# Varying a nanobody against an arsenic resistance operon regulator

The target is the arsenic resistance operon regulator from Gammaproteobacteria: MADLTPVMLCKCLADDTRLSAVMLLSRFGEVCVCDLVSALSLPQSTVSRHLAQLRSCGIVQDRRAGQWVHYRLSETMPDWAFAVISQLTGAAAASRGALLKRAANCC

The starting nanobody is: QWQLVESGGGLVQAGGSLRLSCTASGFTFPRFNFGWYRQTAGNEREWVAFIDVGGGTEYADSVKGRFTISRDNAKNTVYLQMNSLKPEDTAVYYCAAKSVYRDGDSWGQGTPVTVSS

Computed backbone of the complex, before any changes:
Amino acid sequence: MADLTPVMLCKCLADDTRLSAVMLLSRFGEVCVCDLVSALSLPQSTVSRHLAQLRSCGIVQDRRAGQWVHYRLSETMPDWAFAVISQLTGAAAASRGALLKRAANCC
Amino acid sequence: QWQLVESGGGLVQAGGSLRLSCTASGFTFPRFNFGWYRQTAGNEREWVAFIDVGGGTEYADSVKGRFTISRDNAKNTVYLQMNSLKPEDTAVYYCAAKSVYRDGDSWGQGTPVTVSS
């Protein structure tokens, strides 16, 4: 299993959409991709591309349930990486109230 | 198995302060979000405060400026500092935990708080 490095983590989180997606997962747990699309208010193809990048970094993982895809934070993420993500998502939430309200209605 | 134990409740005069604690046992505390809720007889539980894994907080309007939620991951403990207490704050206070990985809240048994006039 490839080890996540600090530079890889920073590169993977250097995007408003990816940071927002990770924030939603840390607050709401496992979320279906359709709910992420709705909360982020972006095209599904855009959201899917960003989720694929997060999965490639080892920050999120997917689970299929029939025709639905769900995402959550990776359970194998090392503690140091989780601590960084926790701080970043806490800070990100301060300016993303509308996004969180949309997510609360669907998640 | 998860356990959440609240403590620090009691009787206090209006204008006073209390600090509630919620101690979790048996697992990976840093990967949980926490909330405080309260319930009076005959009513549904009311959300009071929330703290996420990164320490970001939110408060119900009725307690903003008076209550502060915090967490100490080294002690597996969440706190609710309650200042400027009012009789309407009288309730049983519950701690709830939600994993970042799955749905479903875990609840403590509650700690009673009574604020007298």

All structures and binding effects here are computed predictions, not measurements.

## CDR1 and CDR3 around target residues S26 to E30

The first variant carries the binder mutation N33Q, which looks like a large downgrade in silico. In CDR1, N33 hydrogen-bonds to the backbone of target S26. Glutamine offers the same amide one carbon farther out and may overshoot that partner, though the variant yields no reliable pose to check this against.

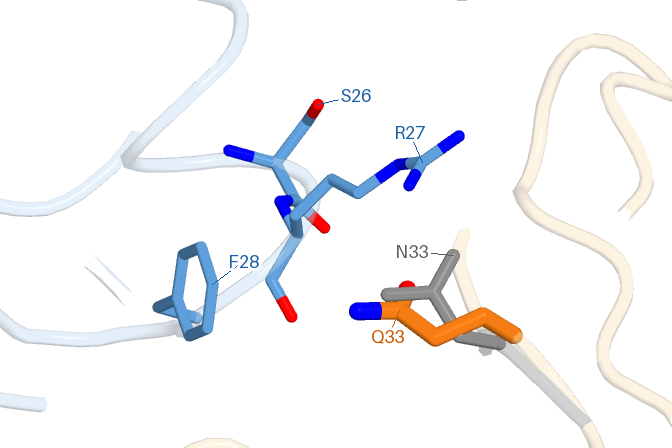
N33Q is overlaid on the earlier pose, with the old side chain gray, the new one orange and target S26, R27 and F28 blue. In every panel, a dashed line is a polar contact in that particular model; the text counts only contacts that most of the models share.

Predicted affinity following D103A turns out higher, and the mutation is kept. This CDR3 position only grazes target F28 and E30, and with alanine also G29. Removing a negative charge near E30 may ease repulsion. The gain comes despite losses elsewhere, including the salt bridge from binder D52 to target R27 and the hydrogen bond from binder R31 to the backbone of target M77.

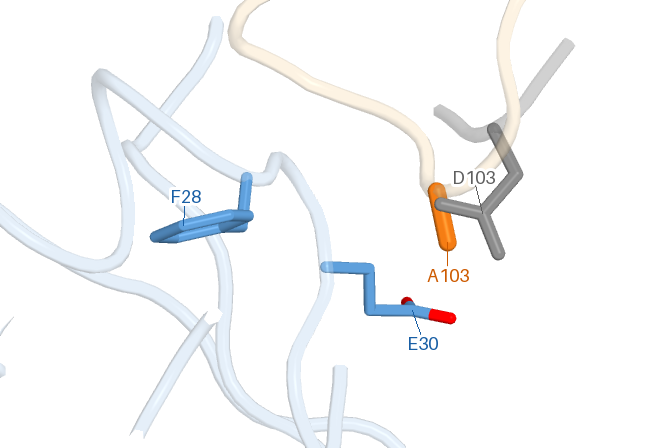
D103A is shown beside target F28 and E30.

After K98R, the binder is expected to gain affinity over the best design so far, so arginine is carried forward. Lysine at this CDR3 position rests against target F28. Arginine keeps that packing and adds a hydrogen bond to the F28 backbone, plausibly because its broad guanidinium group offers donors where lysine cannot.

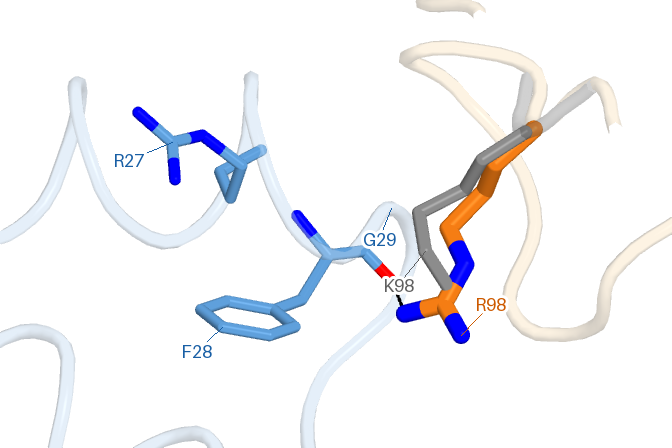
K98R is shown with target R27, F28 and G29.

G104P leaves modelled affinity severely compromised. Neither residue has a lasting contact with the target, but proline restricts the backbone and may reshape CDR3. Binder R98 loses its hold on target F28, and binder G54 its backbone hydrogen bond to target Q87. The earlier bonds from binder R31 and D52 return without making up the difference.

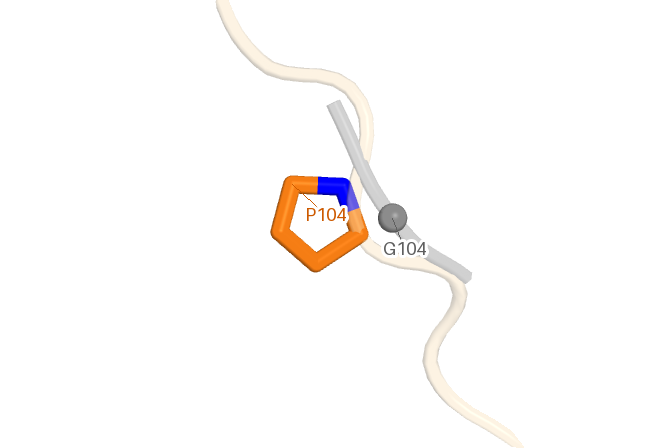
G104P is shown with the old binder laid onto the new pose.

The binder with F32H is predicted to outbind the best design so far and takes its place. Neither ring at this CDR1 position steadily touches the target, and binder R102 loses a salt bridge to target E75, so the contacts do not explain the gain.

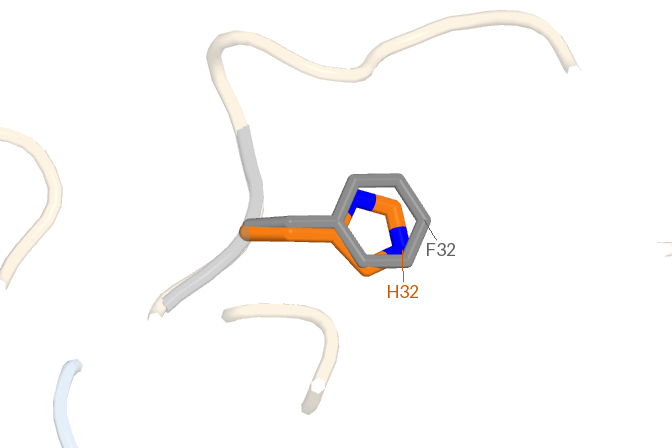
F32H is shown in close-up.

Checked in silico, S99Y looks like a major downgrade. The CDR3 serine only brushes target G29, and the tyrosine variant cannot be placed with confidence. A large ring may not fit within the loop: light contact with the target need not mean spare room.

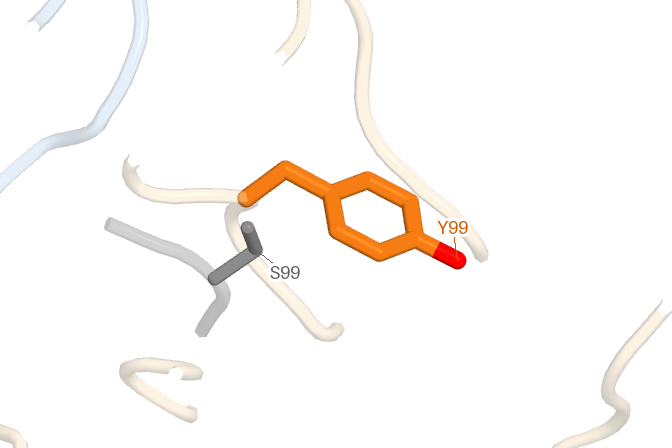
S99Y is shown in close-up.

## The helix around target F82 and the edge of CDR3

Computed affinity following R31K turns out far lower. In CDR1, R31 forms a salt bridge with target D79 and lies against target F82, whereas lysine gives no dependable pose. Since the charge is unchanged, arginine's reach and flat end group probably matter.

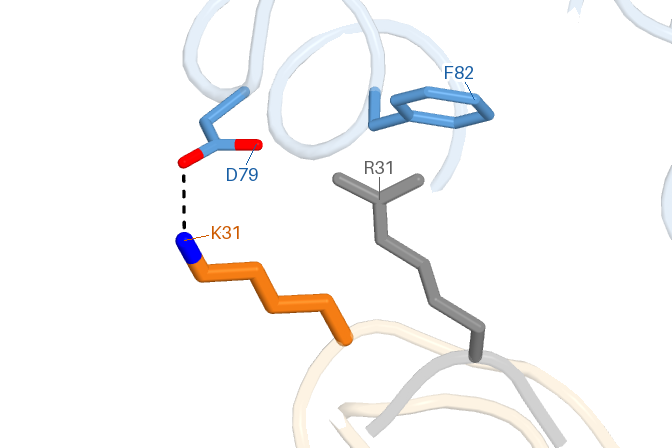
R31K is shown with target D79 and F82.

After R102G, the binder shows a large predicted loss in affinity. This CDR3 arginine only skims target F28, G29 and E30, and glycine still skims G29 and E30. However, binder R98 loses both its packing and its hydrogen bond at F28, while the earlier bonds from binder R31 and D52 reappear. Glycine may loosen the loop that positions R98.

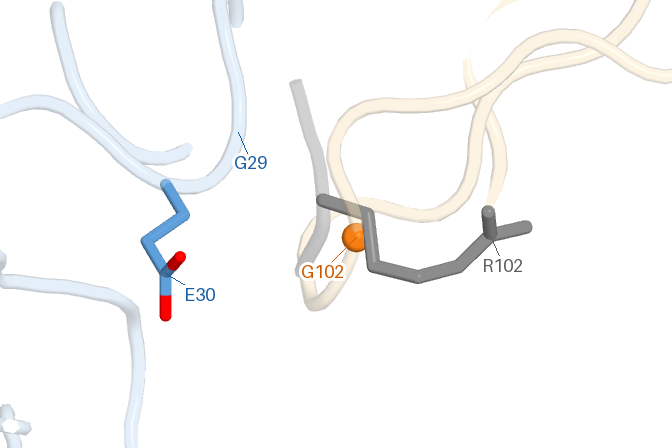
R102G is shown beside target G29 and E30.

With V53I, predicted affinity is compromised. Both side chains at this CDR2 position pack against target F82 and S86, but binder R98 loses its hydrogen bond to target F28. The extra carbon may shift how the binder sits against the helix.

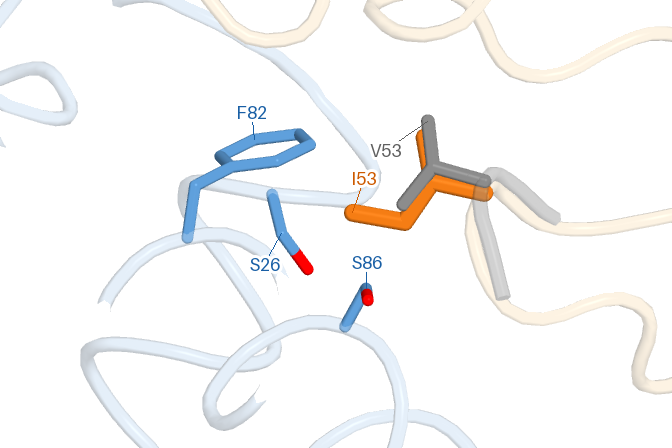
V53I is shown with target S26, F82 and S86.

The binder with V53F underperforms the best design so far in the model. The ring keeps target S86 and reaches target S26 and I85, but gives up F82. Together with isoleucine, it suggests a space that suits valine better than larger hydrophobic groups.

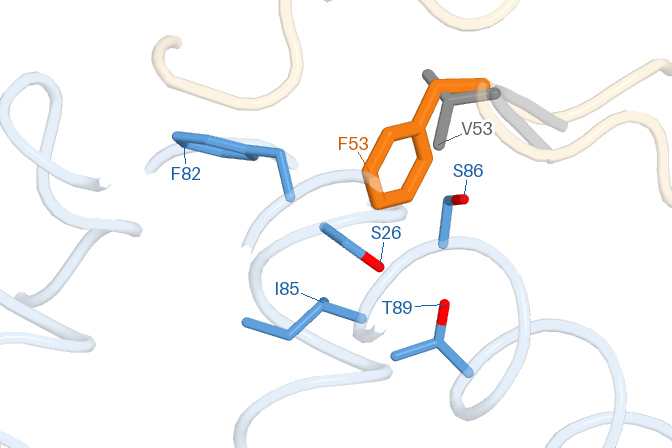
V53F is shown among target S26, F82, I85, S86 and T89.

In silico, R102K looks like a wash, so arginine stays. Lysine makes the same glancing contacts with target F28, G29 and E30. Set beside the glycine result, this suggests that either long, positive side chain will serve, although it does not separate charge from backbone effects.

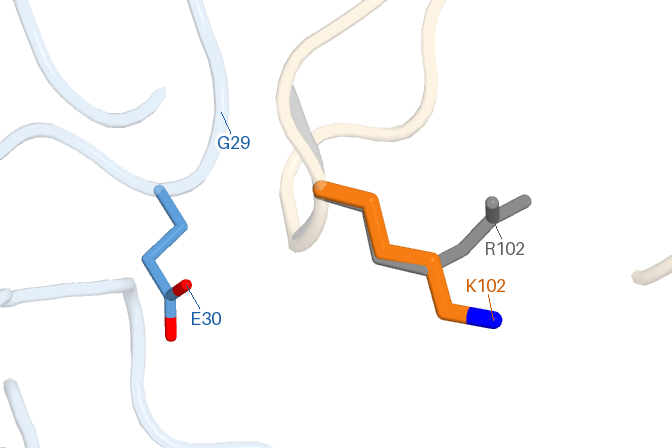
R102K is shown beside target G29 and E30.

Predicted affinity following P30T turns out higher, making this the best design so far. Both residues make only faint contact with target F82, so the contacts offer no explanation. Replacing proline might let CDR1 present its neighbouring R31 more comfortably.

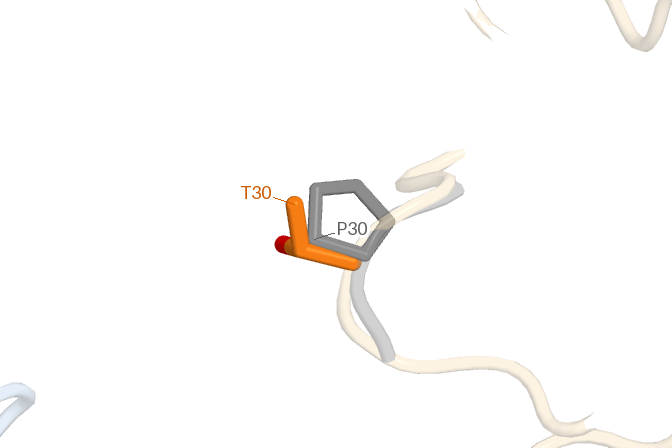
P30T is shown in close-up.

## CDR3 against target F28 and L73

After R98L, the binder is expected to lose a great deal of affinity. Arginine packs against target F28 and bonds to its backbone, while leucine produces no trustworthy pose. Leucine is shorter, uncharged and has no side-chain donor, so hydrophobic packing alone seems insufficient here.

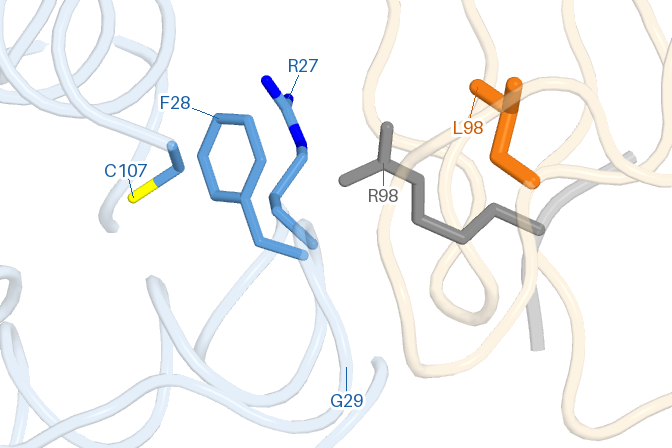
R98L is shown with target R27, F28, G29 and C107.

V100I leaves computed affinity badly compromised. Valine nestles among target S26, L73 and F82, and isoleucine loses L73. The hydrogen bonds from binder G54 to target Q87 and from binder R98 to target F28 also disappear. Added bulk in a snug site probably displaces other parts of the interface.

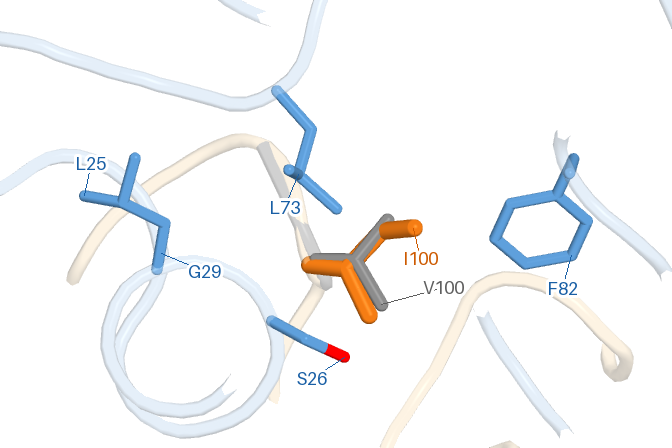
V100I is shown among target L25, S26, G29, L73 and F82.

The binder with Y101H is predicted to fall far short of the best design so far. Tyrosine lies against target L73 and E75, and the histidine variant has no convincing pose. Its smaller, more polar ring may cover that surface poorly.

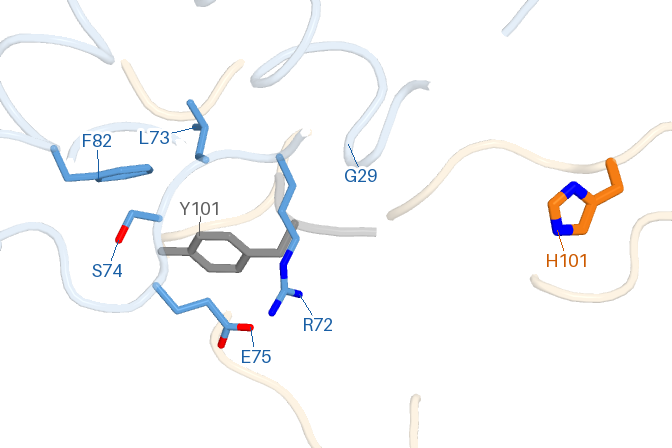
Y101H is overlaid on the earlier pose, with target G29, R72, L73, S74, E75 and F82.

Checked in silico, D105L looks about even and is not kept. Neither residue holds a steady contact with the target. Binder R98 loses its hydrogen bond to target F28 here too, a caution against blaming other setbacks on that bond alone.

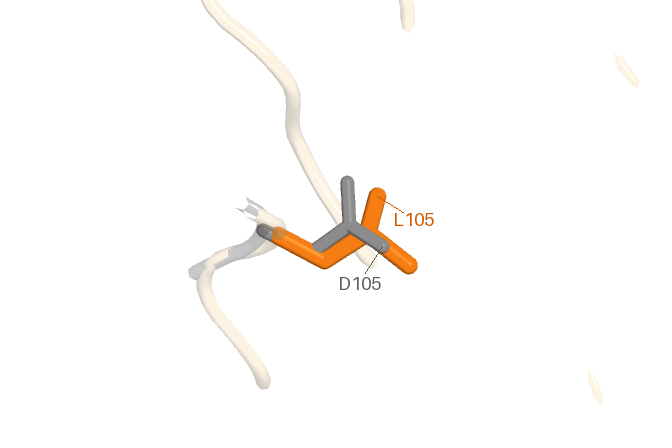
D105L is shown in close-up.

Modelled affinity following Y101M turns out far lower. Methionine retains target L73 and E75, adds S74 and F82, and hydrogen-bonds through its own backbone to target R72. Binder R31, N33 and D52 also gain polar contacts. Yet binder R98 lets go of target F28, and binder G54 of target Q87. Tyrosine's ring may support a better overall fit that these new contacts cannot replace.

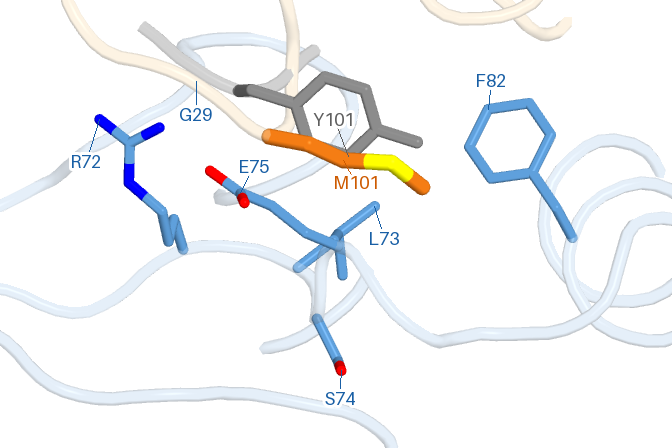
Y101M is shown with target G29, R72, L73, S74, E75 and F82.

## The whole interface

The best design overall combines P30T, F32H, K98R and D103A and is predicted to bind far better than the start. Its sequence is: QWQLVESGGGLVQAGGSLRLSCTASGFTFTRHNFGWYRQTAGNEREWVAFIDVGGGTEYADSVKGRFTISRDNAKNTVYLQMNSLKPEDTAVYYCAARSVYRAGDSWGQGTPVTVSS

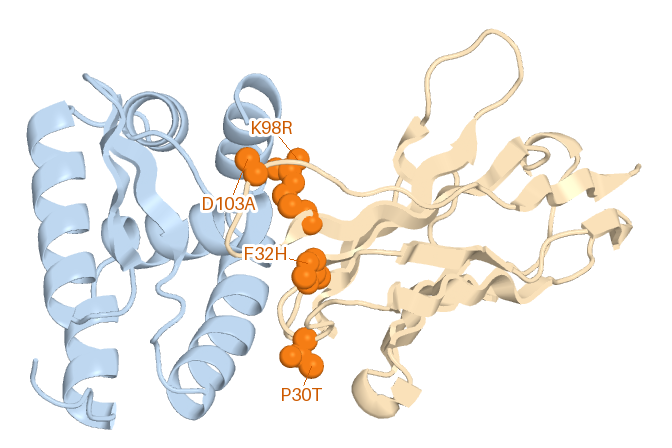
The final complex is shown with the target pale blue, the binder pale orange and side chains that differ from the start as orange spheres.

In CDR3, the predictions favor arginine at 98 against target F28 and its backbone, a compact valine at 100 among target S26, L73 and F82, and tyrosine at 101 over target L73 and E75. In CDR1, they favor arginine at 31 for target D79 and F82, and asparagine at 33 for the backbone of target S26. In CDR2, valine at 53 suits target F82 and S86. Binder F50 and E58 engage target R27, and binder G54 bonds to target Q87, but no variant tests those positions.

Around these contacts, the predictions favor threonine at binder position 30, histidine at 32, alanine over aspartate at 103, and either arginine or lysine at 102, despite the like charge of target R72 nearby. They argue against extra bulk at 53, 99 and 100, glycine at 102 and proline at 104. Even conservative substitutions deserve care, since N33Q, R31K and V100I each carry a large predicted cost.